Side-chain substitutions in a nanobody against a bacterial plasmid stabilization protein

The target is a bacterial plasmid stabilization protein, and the binder is a nanobody (VHH). All structures and effects on binding here are computed, not measured, and may be mistaken.

Target sequence: MYKIKIIPHAQKDLDQLEDRIFAKIKNEIINLSKNPRPYGAIKLSNEEGYRIKIEDYKVLYRINDKIKEIFIYRIEHRKEAYR

Starting nanobody: QVQLQESGGGLVQPGGSLRLSCAASGFTVRDYTMSWVRQAPGEGREWVSSIGSFLGDTYYADSVKGRFTIARDNVKNTLYLLMDSLKSDDTAVYYCARIGRSTPGGGRTYWGQGTQVTVSS

Residues are numbered sequentially along each chain, not by an antibody scheme. In the starting design, T33 in CDR1 hydrogen-bonds to target Q11 and D15. In CDR2, S53 hydrogen-bonds to target Q11 and touches F22, while F54 rests on the target's helical K26 and I30. Binder L55, D57 and Y59 lie along the target strand around I6. In CDR3, R101 forms a salt bridge with target D19, and S102 hydrogen-bonds to the backbone of target Q16.

Each round alters the parent sequence, meaning the best nanobody so far.

Round 1. What does T33K do in CDR1?

Prediction: The substitution is neutral, and the parent sequence stays. Lysine gives up threonine's hydrogen bonds and only grazes target D15. The nanobody shifts, taking its D57 off the target strand, but binder D31 gains a salt bridge with target K26 and binder Y32 a hydrogen bond to target D19. These gains may offset the losses.

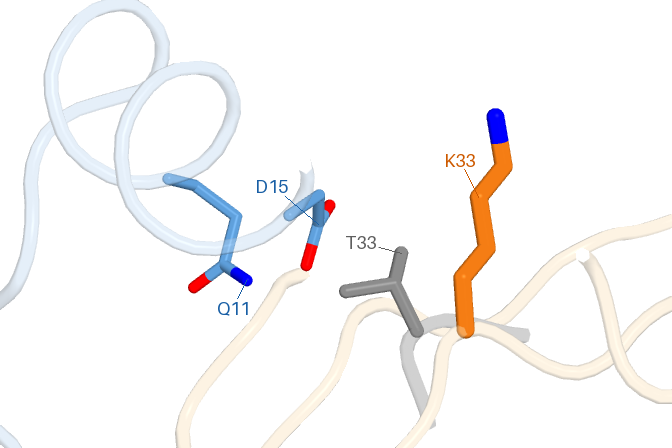
T33K near target Q11 and D15, with the old side chain gray, the new one orange and target residues blue. In every panel, a dashed line is a polar contact in that particular model; the description keeps to bonds found in a majority of the models.

Round 2. How does G52P fare in CDR2?

Prediction: It is deleterious. Glycine just brushes target Q11, and the proline variant cannot be placed reliably. Proline's ring may crowd this spot or restrict the loop's backbone.

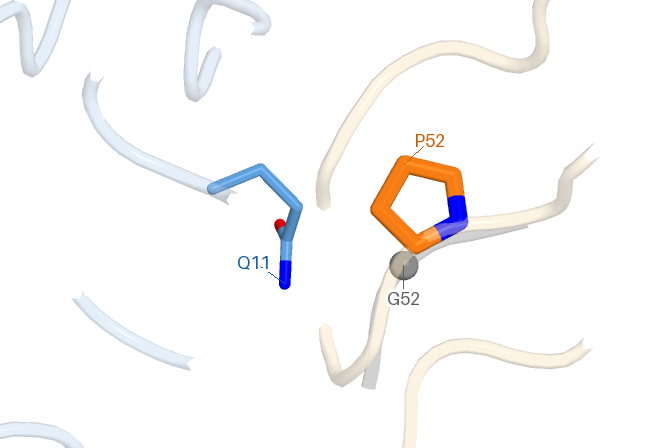
G52P beside target Q11.

Round 3. What follows from S102Q in CDR3?

Prediction: The effect is neutral, so serine stays. A hydrogen bond to the backbone of target Q16 gives way to packing against that residue and a backbone-to-backbone bond with target L17, apparently an even trade.

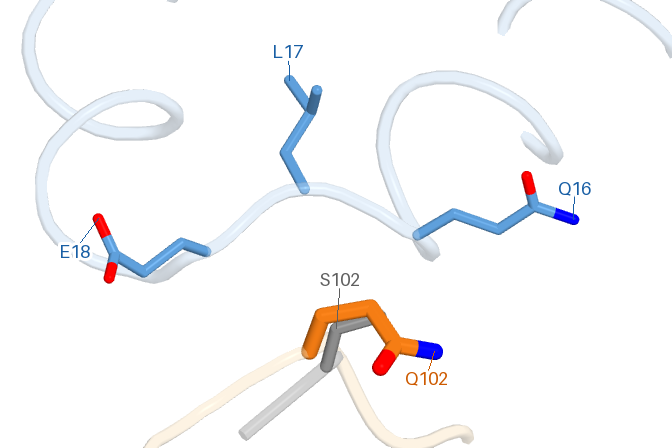
S102Q with target Q16, L17 and E18.

Round 4. What happens with Y32G+F54V+R108Y, one substitution in each CDR?

Prediction: The combination is strongly deleterious and yields no dependable pose. Binder Y32 and R108 have no steady target contact, whereas F54 lies against target K26 and I30. Valine may be too short to replace the ring, though the other changes could also matter.

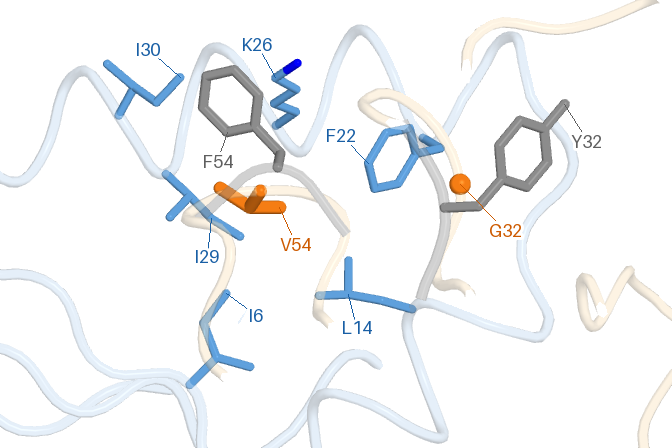
F54V and Y32G, with target residues including F22, K26 and I30.

Round 5. What is the effect of D57E+Y59W+R101K?

Prediction: Together they are deleterious, and the binding mode becomes uncertain. In the parent sequence, D57 and Y59 both hydrogen-bond to the backbone of target I6, and R101 pairs with target D19. Each replacement preserves charge or aromatic character, suggesting that exact shape matters at one or more of these sites.

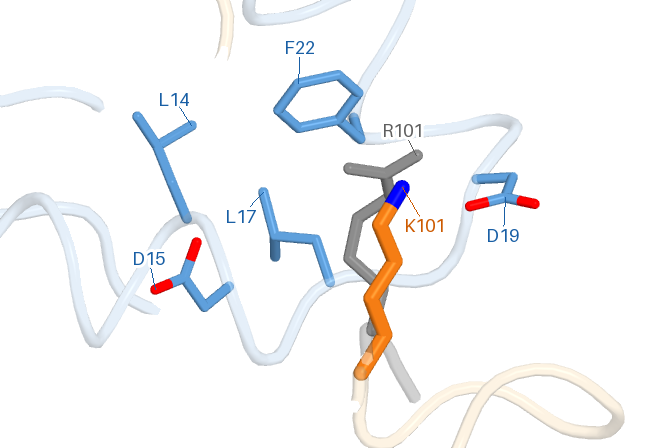
R101K laid onto the parent's pose, near target D15, L17, D19 and F22.

Round 6. How does T33S compare with the parent sequence?

Prediction: It is deleterious, with no reliable placement. Serine retains the hydroxyl but lacks the methyl group, which may help threonine pack against target D15 and orient its hydrogen bonds. Lysine perhaps escapes this cost because its shifted pose supplies other contacts.

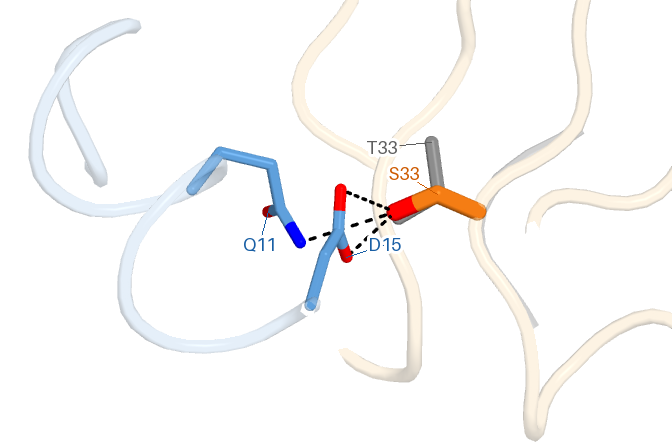
T33S beside target Q11 and D15.

Round 7. What does R101Y do in CDR3?

Prediction: This substitution is strongly deleterious and leaves the pose unresolved. Arginine lies across target D15, L17 and F22 while pairing with D19. A rigid, uncharged tyrosine cannot form that salt bridge and probably fits the surface less well.

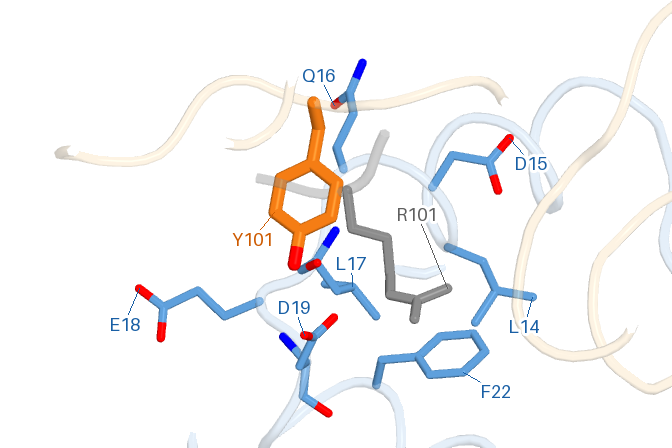
R101Y laid onto the parent's pose, near target D15, L17, D19 and F22.

Round 8. What comes of F54S in CDR2?

Prediction: Serine is strongly deleterious, and no trustworthy complex emerges. Phenylalanine covers target I30 and K26, whose long side chain is largely hydrocarbon. A small polar residue presumably forfeits that hydrophobic packing.

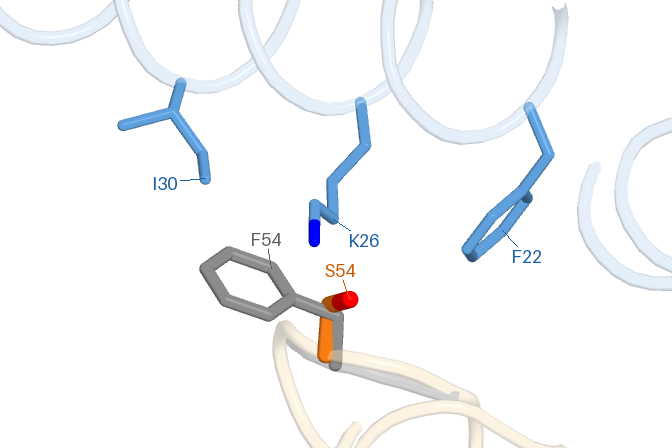
F54S with target F22, K26 and I30.

Round 9. How does F54V+G100E+S102P fare?

Prediction: The set is strongly deleterious, with no well-defined pose. Besides removing the F54 ring, it puts a negative charge where binder G100 skims the acidic target D15, and removes the hydroxyl that bonds to target Q16. Any of these could contribute.

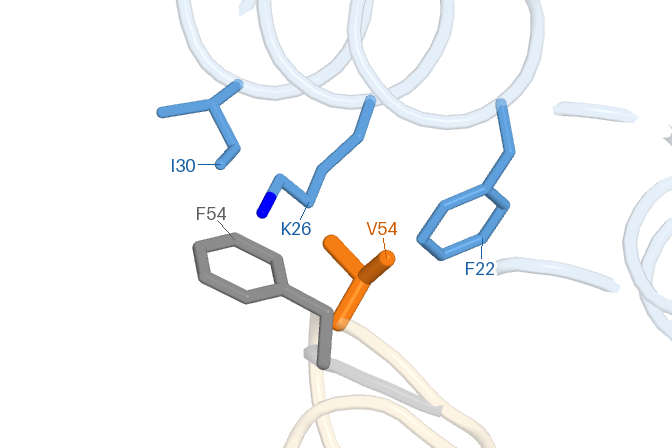
F54V with target F22, K26 and I30.

Round 10. What is the effect of G107I in CDR3?

Prediction: It is beneficial and enters the parent sequence. Neither residue contacts the target steadily, and binder S102 loses its hydrogen bond to target Q16, so the contacts do not explain the gain.

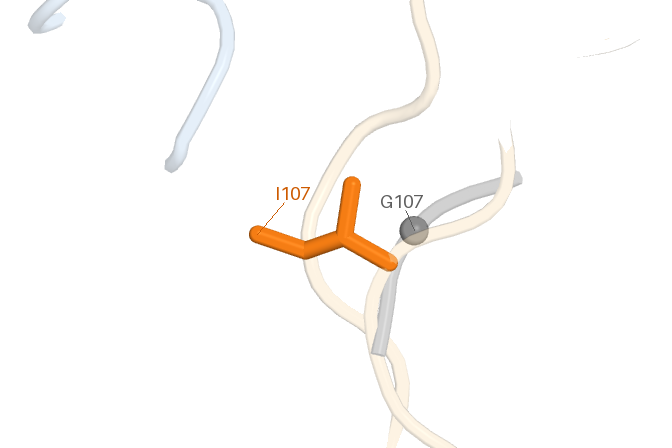
G107I, with no target residue close enough to draw.

Round 11. What happens with F54M+I99K+G100K?

Prediction: The result is strongly deleterious, and the variant's position is uncertain. Flexible methionine replaces the ring on target K26 and I30, while lysines replace binder I99, which rests on target D15, and neighboring G100. Positive charge near an aspartate is apparently not enough to rescue this set, though the individual effects cannot be separated.

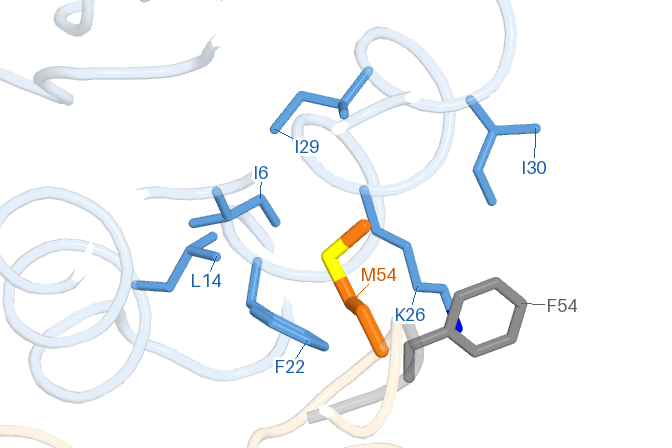
F54M among target residues including F22, K26 and I30.

Round 12. What follows from L55S+Y59L+S102D?

Prediction: These substitutions are strongly deleterious as a group. Binder S55 still touches target I6 but loses I4. Binder L59 keeps only target P8, losing the hydrogen bond to the I6 backbone. Binder D102 gains contact with target Q16, and binder F54 moves off target I30 onto I6 and I29. The reduced contact along the strand plausibly outweighs the gains.

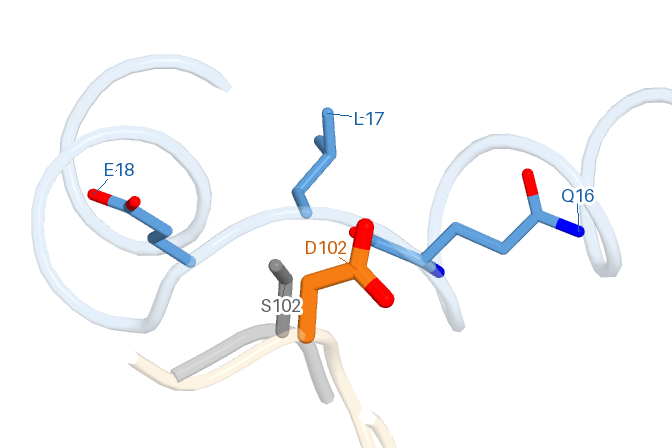
S102D with target Q16, L17 and E18.

Round 13. How does S102R compare?

Prediction: Arginine is beneficial and is carried forward alongside I107. It keeps the backbone bond with target L17, adds a hydrogen bond to the Q16 backbone and lies against E18. Its length and positive charge may suit this acidic stretch, although no salt bridge appears.

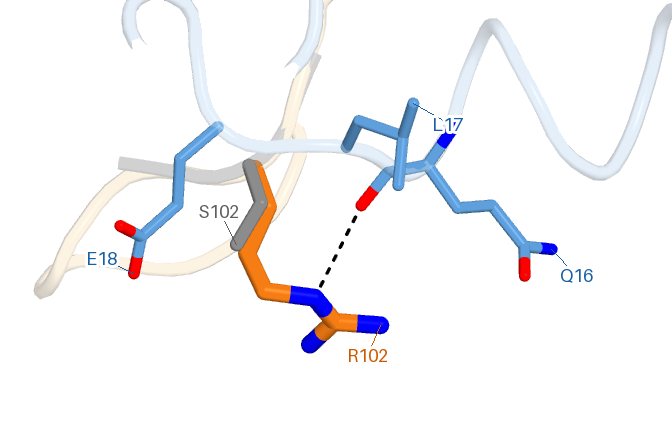
S102R with target Q16, L17 and E18.

Round 14. What does S53K do in CDR2?

Prediction: It is strongly deleterious. Lysine still touches target F22 but trades the hydrogen bond to Q11 for one to the L14 backbone. Binder F54 gains contacts, yet binder R101 loses its packing on target D15 and L17, and binder D57 leaves target K5. The long side chain seems to disturb its neighbors.

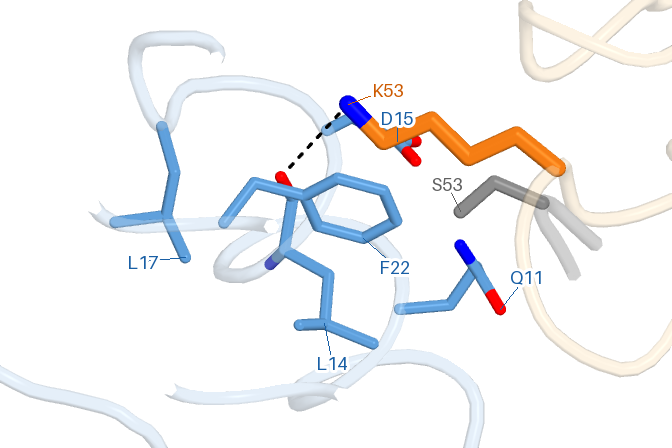
S53K among target Q11, L14, D15, L17 and F22.

Round 15. What comes of Y59G in CDR2?

Prediction: Glycine is strongly deleterious, leaving no convincing pose. Tyrosine hydrogen-bonds to the backbone of target I6 and sits against P8 and Q11. Removing the side chain probably sacrifices both roles.

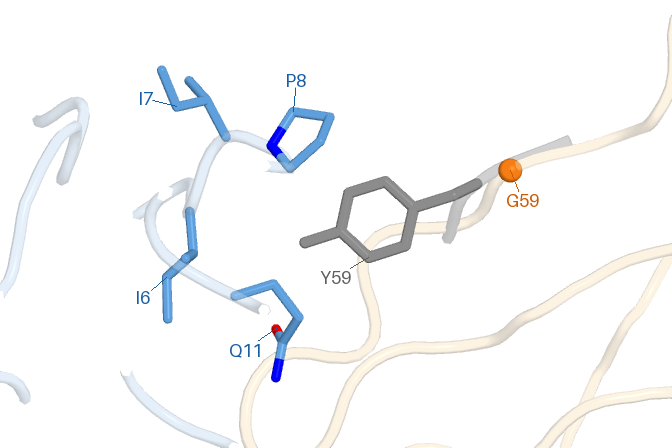
Y59G with target I6, I7, P8 and Q11.

Round 16. How does S53A+L55F+I107T fare?

Prediction: The combination is beneficial and becomes the parent sequence. Binder F55 keeps leucine's contacts with target I4 and I6 and also reaches K26, I29 and I30, spanning strand and helix. Binder A53 stays on target F22 without the Q11 hydrogen bond, and binder T107 lacks the contact that I107 by now makes with target Q16. Broader hydrophobic packing is the likeliest explanation, but no variant isolates L55F.

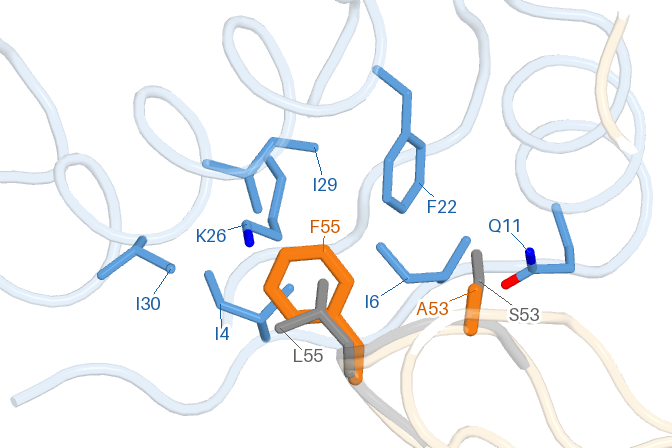
L55F and S53A with target I4, I6, Q11, F22, K26, I29 and I30.

Round 17. What is the effect of D31S in CDR1?

Prediction: It is neutral and is not kept. Aspartate and serine each make only glancing contact with target F22, so this position probably contributes little in this pose.

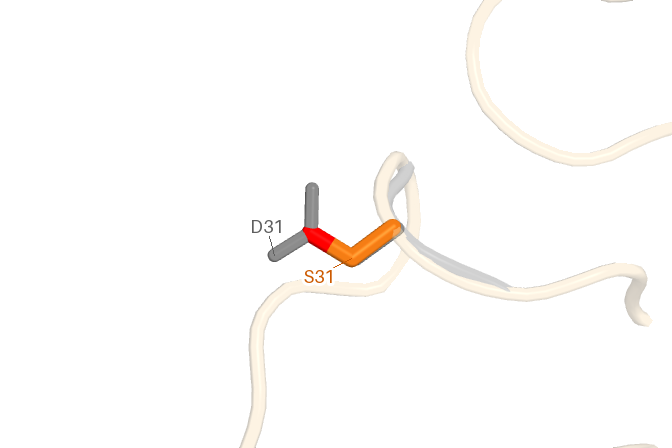
D31S, with no target residue close enough to draw.

The best design comes from round 16 and carries S53A+L55F+S102R+G107T relative to the start. It is predicted to be far better than the starting nanobody, and its interface is modelled with confidence.

Final nanobody: QVQLQESGGGLVQPGGSLRLSCAASGFTVRDYTMSWVRQAPGEGREWVSSIGAFFGDTYYADSVKGRFTIARDNVKNTLYLLMDSLKSDDTAVYYCARIGRRTPGGTRTYWGQGTQVTVSS

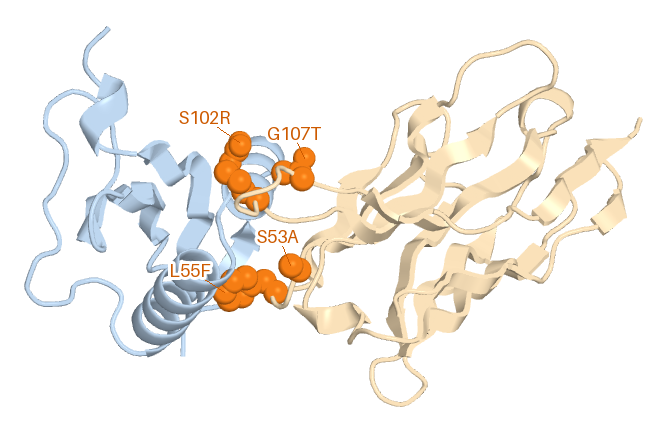
The final complex, with the target pale blue, the binder pale orange and side chains that differ from the start as orange spheres.

Against this target, the predictions favor phenylalanines at binder positions 54 and 55, covering the hydrophobic surface formed by target I4, I6, K26, I29 and I30. Beside them, binder D57 and Y59 supply hydrogen bonds to the target's I6 backbone. On the acidic side, they favor arginine at binder 101 to pair with target D19 and at binder 102 to follow the target from Q16 to E18. Binder T33 hydrogen-bonds to target Q11 and D15, with binder I99 also resting on that aspartate.

The predictions also favor small residues at binder 52 and 53, here glycine and alanine. The changes to avoid in the binder are proline at 52, lysine at 53, serine at 33, tyrosine at 101 and loss of the ring at 54 or 59. Even chemically similar replacements can weaken predicted binding, so a side chain's shape deserves as much attention as its class.